The starting design was a nanobody modelled against an acyl carrier protein from Pseudomonadota, which it met largely through its framework. Every structure here was a prediction, and every outcome was drawn from those structures without measurement.

Target sequence: MSTFMKSLVNRLSFAEKKQEPVEITEASIKLWLVQRMAKQLKIDPADVETDRSFDSYGLDSIVAVQVAGDLEKFLEQRLSPALLFEHRSIDELTRYLASELVTSEA

Starting nanobody: EVQLVESGGGVVQPGRSLRLSCAASGFTISDDNMHWVRQAPGKGLEWIGNIDDDGKKYYNPSLKSLVTISRDDSTNTLYLQMNSLRAEDTAIYYCARRDSDYHGELYWGKGTLVTVSS

With each chain numbered sequentially, framework residues Val37, Leu45 and Trp108 joined Leu106 of CDR3 around target Ile62. The binder's Trp47 made a backbone hydrogen bond to target Ser61 and lay across Ser61, Ile62, Val65, Pro81 and Phe85, while its Pro61 also met that phenylalanine. In CDR2, Asp53 and Asp54 formed salt bridges with target Arg78, and Tyr58 rested on target Ser80 and Pro81. Each mutant was built on and compared with the baseline, the best design up to that point.

## Mutant 1

CDR3 received arginine in place of Tyr102, which grazed target Lys73, and phenylalanine in place of Leu106, which lay against target Ile62. The pair was predicted to be beneficial and was carried forward. The pose shifted, and Phe106 reached target Gln66 as well as Ile62, whereas Arg102 found no consistent partner. The larger ring may have covered the helix better, but neither mutation was tested alone.

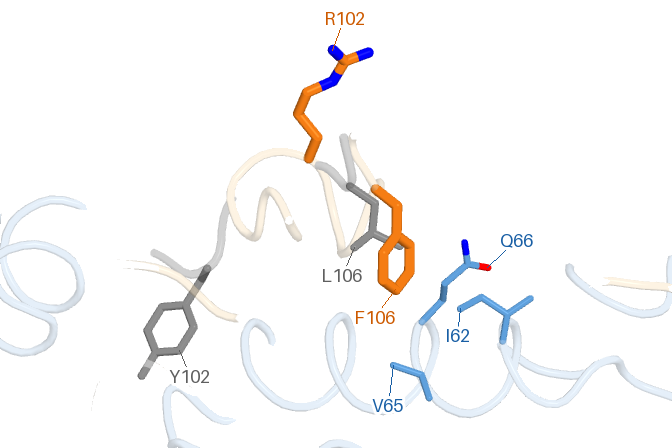
Arg102 and Phe106 (orange) with the old side chains (gray) overlaid on the new pose, and target Ile62, Val65 and Gln66 (blue). Dashes in these pictures mark polar contacts in a single prediction; the text goes by what most predictions agree on, which may be fewer bonds.

## Mutant 2

Glycine was put in place of His103, a CDR3 residue resting on target Lys73. This mutant outperformed the baseline in silico and replaced it. Gly103 only skimmed target Gly69 and Asp70, while binder Asp52 gained a salt bridge to target Arg78 and binder Trp47 stopped packing against target Ser61. Removing the side chain may have let the loop settle more comfortably.

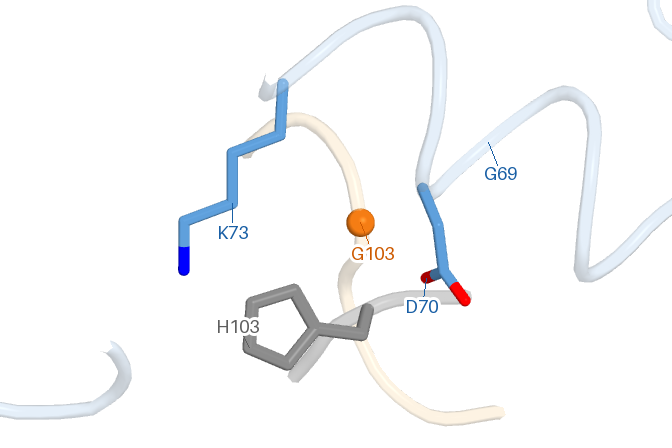
Glycine in place of His103, with target Gly69, Asp70 and Lys73.

## Mutant 3

Tryptophan in place of His35 in CDR1 accompanied glutamine in place of Gly103. The histidine had brushed target Val65, and the glycine target Gly69 and Asp70. The combination was predicted to be very harmful. No reliable pose emerged, so crowding by either larger residue remained a conjecture.

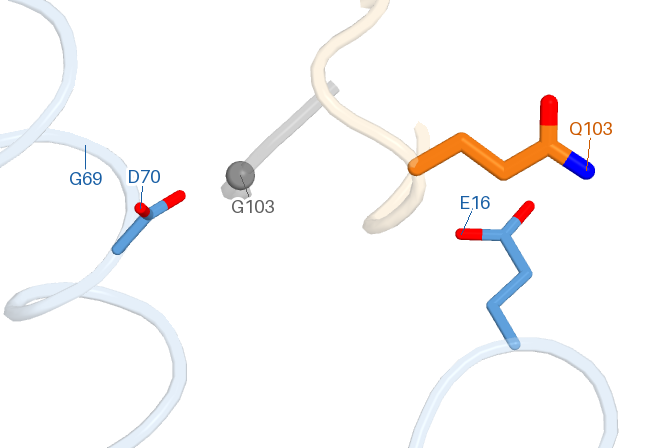
Glutamine in place of Gly103, overlaid on the earlier pose, with target Glu16, Gly69 and Asp70.

## Mutant 4

This mutant carried tyrosine in place of His35, near target Val65, and valine in place of Arg98, a CDR3 residue hydrogen-bonded to the backbone of that same Val65. It was predicted to bind far more weakly. The complex could not be modelled with confidence, leaving the responsible mutation unidentified.

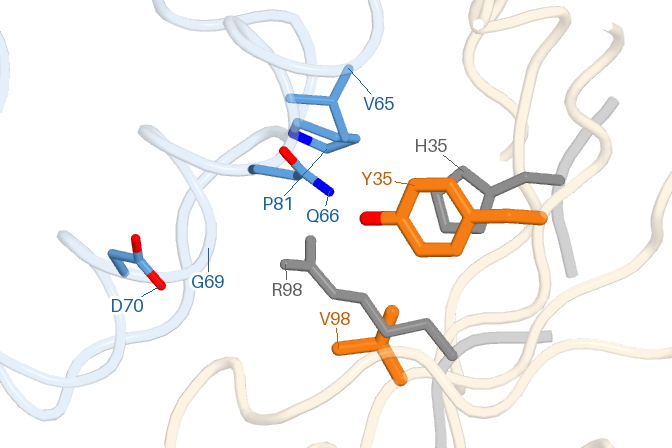
Valine in place of Arg98 and tyrosine in place of His35, with target Val65, Gln66, Gly69, Asp70 and Pro81.

## Mutant 5

In CDR2, methionine was tried in place of Asn50, which lightly touched target Pro81. The mutation was predicted to be neutral and was not kept. Met50 packed against the proline, but this added nonpolar contact apparently brought little net benefit.

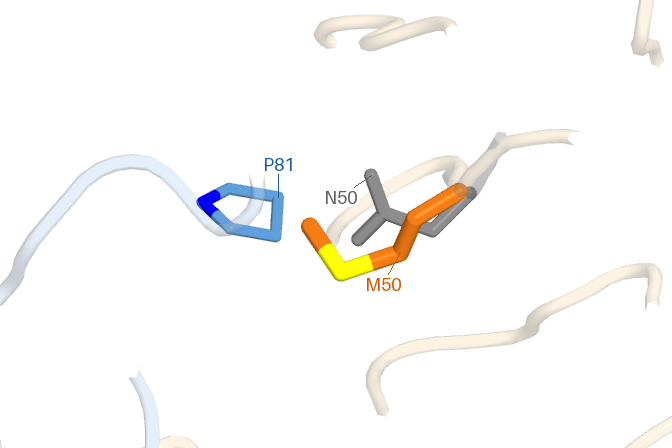
Methionine in place of Asn50, with target Pro81.

## Mutant 6

Glutamate went in place of Tyr58, whose ring covered target Ser80 and Pro81. The mutant underperformed in silico. Glu58 kept only the proline contact and sat near target Glu86, suggesting both poorer packing and repulsion between negative charges.

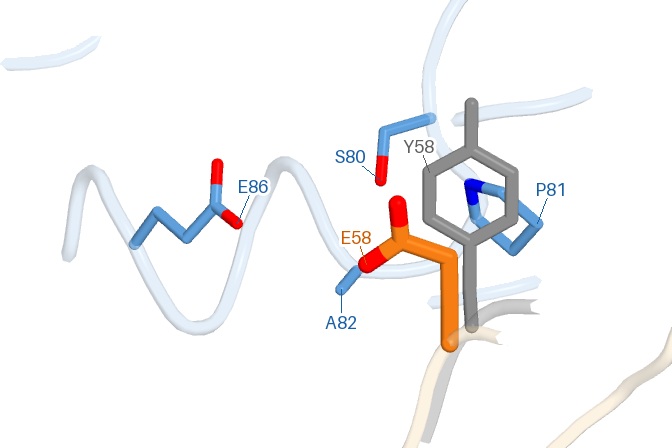
Glutamate in place of Tyr58, with target Ser80, Pro81, Ala82 and Glu86.

## Mutant 7

Aspartate in place of His35, at the edge of target Val65, was paired with threonine in place of Phe106, which contacted target Ile62 and Gln66. Together they were predicted to be strongly deleterious. The pose became uncertain; a charge near a nonpolar surface or the loss of the phenyl ring could have been responsible.

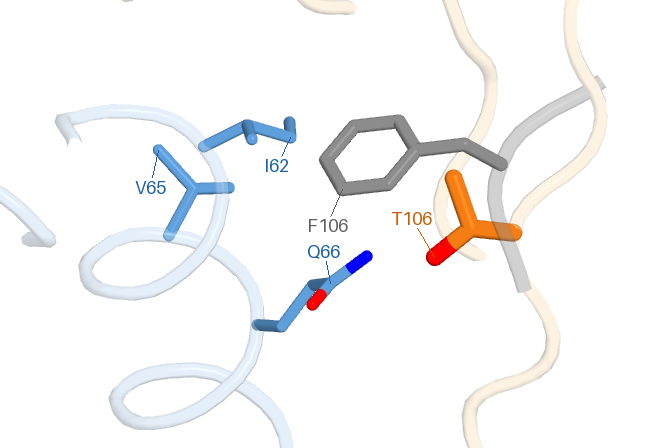
Threonine in place of Phe106, with target Ile62, Val65 and Gln66.

## Mutant 8

Glutamine was introduced in place of Arg98, the hydrogen-bond donor to the backbone of target Val65. The mutant was predicted to bind more tightly and became the baseline. Gln98 merely grazed target Gln66. Binder Val37 regained target Ile62, binder Pro61 reached target Glu86, and binder Asp101 approached the like-charged target Asp70. Meanwhile, binder Leu45 lost a backbone hydrogen bond to target Asp60, and binder Phe106 left target Gln66. A smaller, neutral residue may have eased the fit, though these mixed changes gave no clear explanation.

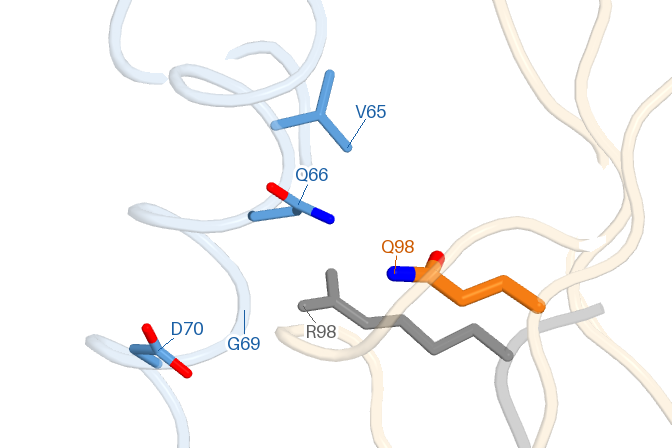
Glutamine in place of Arg98, with target Val65, Gln66, Gly69 and Asp70.

## Mutant 9

Asparagine stood in place of Tyr58, which lay over target Ser80 and Pro81. Much weaker binding was predicted. Asn58 hydrogen-bonded to the serine and still met the proline, but binder Pro61 lost target Glu86, and binder Arg102 lost a hydrogen bond it had by then acquired to the backbone of target Leu79. The new polar contact seemed a poor substitute for a broad ring.

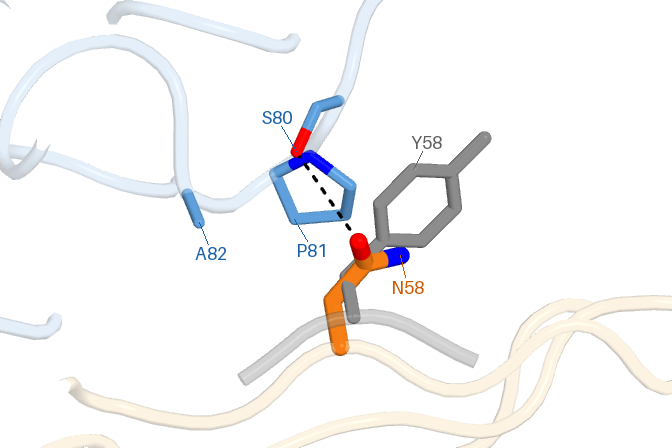
Asparagine in place of Tyr58, with target Ser80, Pro81 and Ala82.

## Mutant 10

Asparagine was put in place of both Tyr58, on target Ser80 and Pro81, and Phe106, on target Ile62. This mutant underperformed badly in silico and gave no dependable pose. Since Asn58 alone had been costly, the share due to Asn106 was unclear.

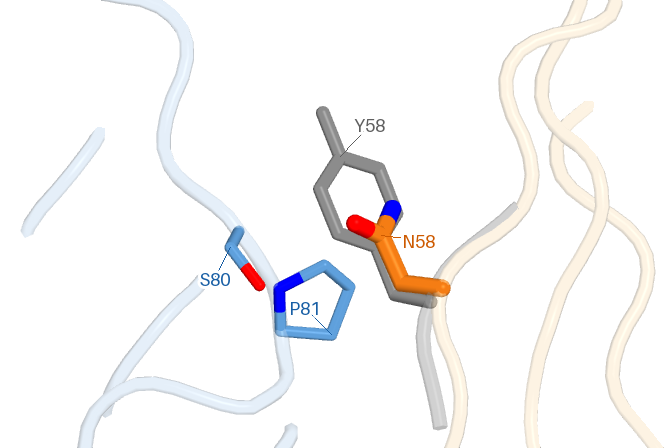
Asparagine in place of Tyr58, with target Ser80 and Pro81.

## Mutant 11

Histidine was tested in place of Tyr58, the partner of target Ser80 and Pro81. It was predicted to be highly deleterious. His58 held only the proline, while binder Val37 and Arg102 lost their contacts with target Ile62 and Leu79, respectively. The smaller, more polar ring probably covered this target loop less well.

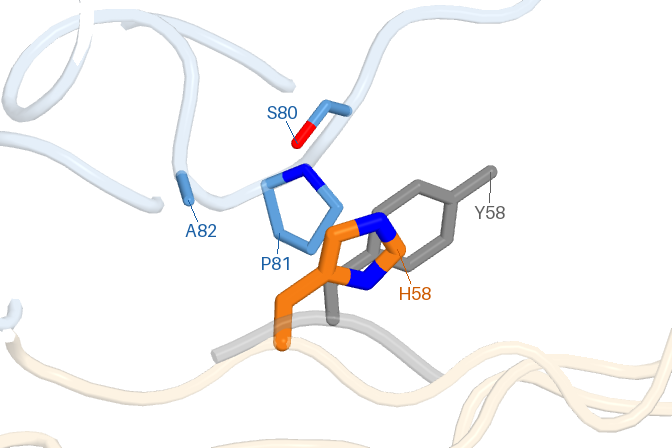
Histidine in place of Tyr58, with target Ser80, Pro81 and Ala82.

## Mutant 12

CDR3 took valine in place of Gly103, which skirted target Gln66, Gly69 and Asp70. The mutant was predicted to bind much more weakly. Val103 pressed against target Lys73, which lost the salt bridge it made with binder Asp101 in the baseline. The branched side chain plausibly displaced the loop.

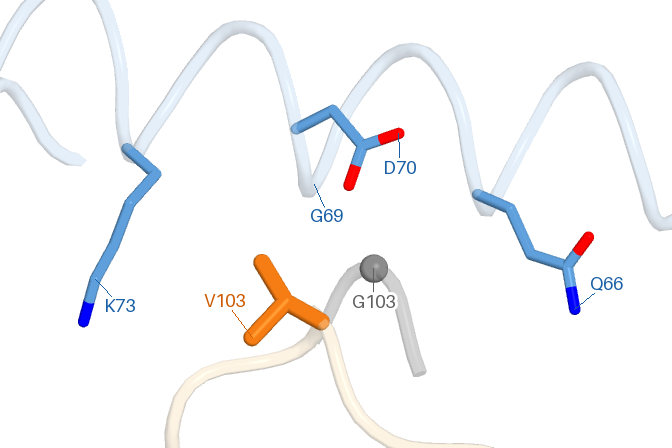
Valine in place of Gly103, with target Gln66, Gly69, Asp70 and Lys73.

## Mutant 13

Glutamine went in place of Asp52, which formed a salt bridge with target Arg78. The mutation was predicted to be severely harmful. Gln52 made only a glancing contact with target Pro81, and binder Val37 and Pro61 withdrew from target Ile62 and Glu86. The charge pair probably helped to hold the whole pose.

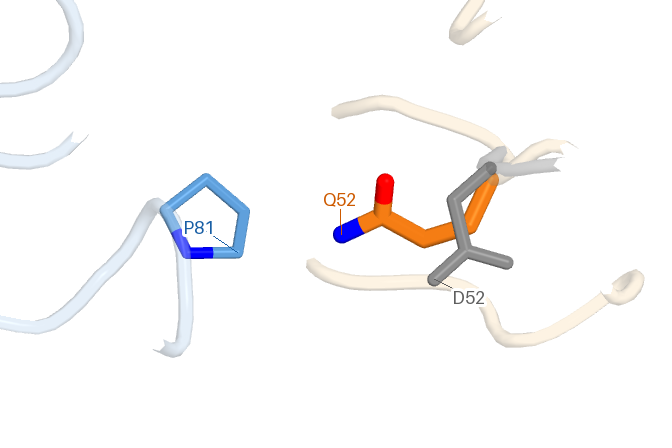
Glutamine in place of Asp52, with target Pro81 and the old binder overlaid on the new pose.

## Mutant 14

Tryptophan in place of Arg102 was combined with glutamine in place of Gly103. In this baseline the arginine formed a salt bridge with target Glu72, bonded to the backbone of target Leu79 and lay against target Arg78 despite their like charges; the glycine skimmed target Gln66, Gly69 and Asp70. The mutant greatly underperformed in silico. Trp102 had no stable partner and Gln103 scarcely reached target Asp70 and Lys73. Lost polar bonds, added bulk or both may have been the cause.

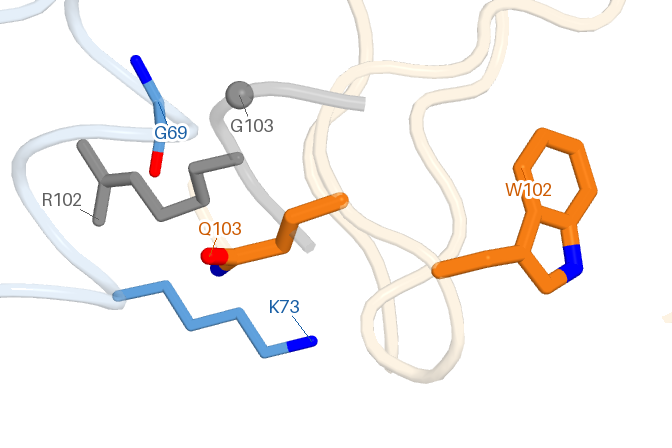
Tryptophan in place of Arg102 and glutamine in place of Gly103, with target Gly69 and Lys73 and the old binder overlaid on the new pose.

## Mutant 15

Glutamine alone was put in place of Arg102, which engaged target Glu72, Arg78 and Leu79. Binding was predicted to be far weaker. Gln102 made no lasting contact, and the bridge from binder Asp101 to target Lys73 disappeared too. Arginine's reach and positive charge thus appeared to anchor CDR3.

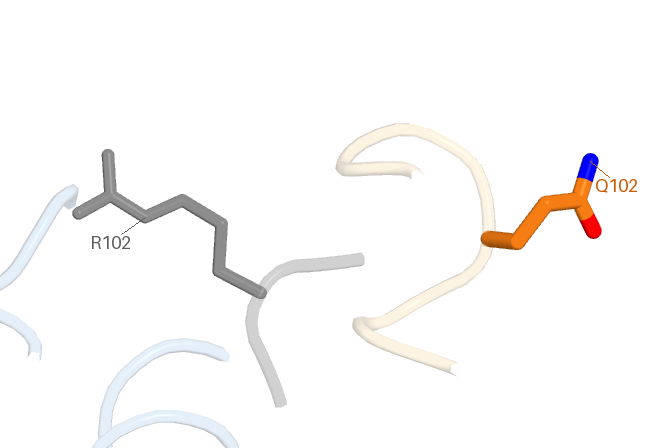
Glutamine in place of Arg102, with the old binder overlaid on the new pose and no target residue near enough to draw.

## Mutant 16

Histidine, the starting residue, returned in place of Gly103, beside target Gln66, Gly69 and Asp70. The reversion was predicted to be strongly deleterious. Like valine, His103 leaned on target Lys73 while binder Asp101 lost its bridge to that lysine, again suggesting that a side chain here interfered with the loop's placement.

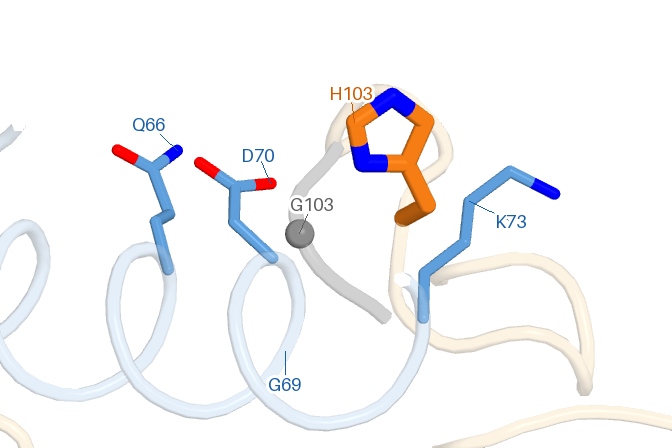
Histidine in place of Gly103, with target Gln66, Gly69, Asp70 and Lys73.

## Mutant 17

Phenylalanine was introduced in place of both Tyr58, on target Ser80 and Pro81, and Gly104, a CDR3 residue with a backbone hydrogen bond to target Gln66. The pair was predicted to be very harmful. Phe58 preserved both contacts, whereas Phe104 exchanged the hydrogen bond for packing against target Gly69 and Lys73. This hinted at bulk in CDR3 as the problem, although a role for the tyrosine hydroxyl could not be excluded.

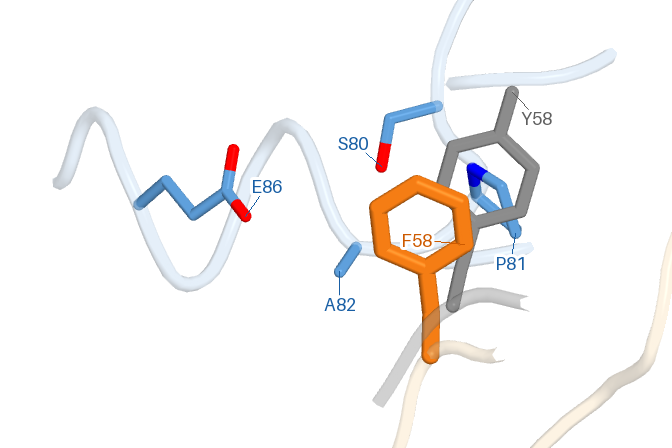
Phenylalanine in place of Tyr58, with target Ser80, Pro81, Ala82 and Glu86.

## The resulting design

Mutant 8, carrying Gln98, Arg102, Gly103 and Phe106, was the best overall. It far outperformed the starting design in silico, and its interface was predicted with confidence.

Final nanobody: EVQLVESGGGVVQPGRSLRLSCAASGFTISDDNMHWVRQAPGKGLEWIGNIDDDGKKYYNPSLKSLVTISRDDSTNTLYLQMNSLRAEDTAIYYCARQDSDRGGEFYWGKGTLVTVSS

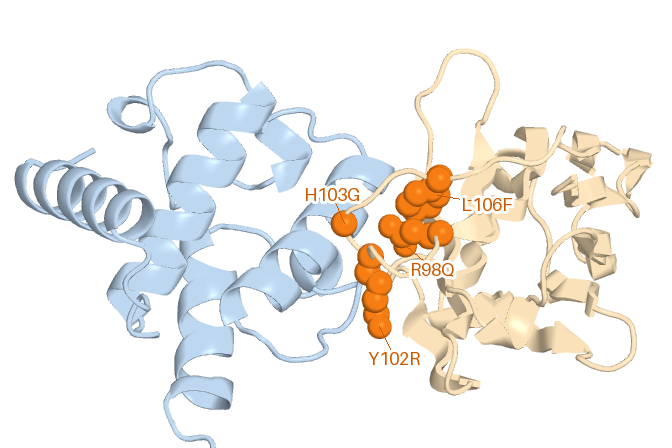
The final complex, with the target pale blue, the binder pale orange and the side chains that differ from the start as orange spheres.

The predictions favored a nonpolar cradle for target Ile62, supplied by binder Val37, Leu45, Phe106 and Trp108, with binder Trp47 spread over target Val65, Pro81, Ala82 and Phe85. Around this core they favored complementary charges: binder Asp52 and Asp53 for target Arg78, binder Asp101 for target Lys73, and binder Arg102 for target Glu72. Tyrosine suited binder position 58, glutamine was preferred to arginine at 98, and glycine was favored at 103 and, less certainly, 104. The predictions argued against smaller polar or acidic residues at 58, loss of charge at 52 or 102, and bulk at 103. They also suggested leaving binder His35 alone, although it was only ever changed alongside another residue.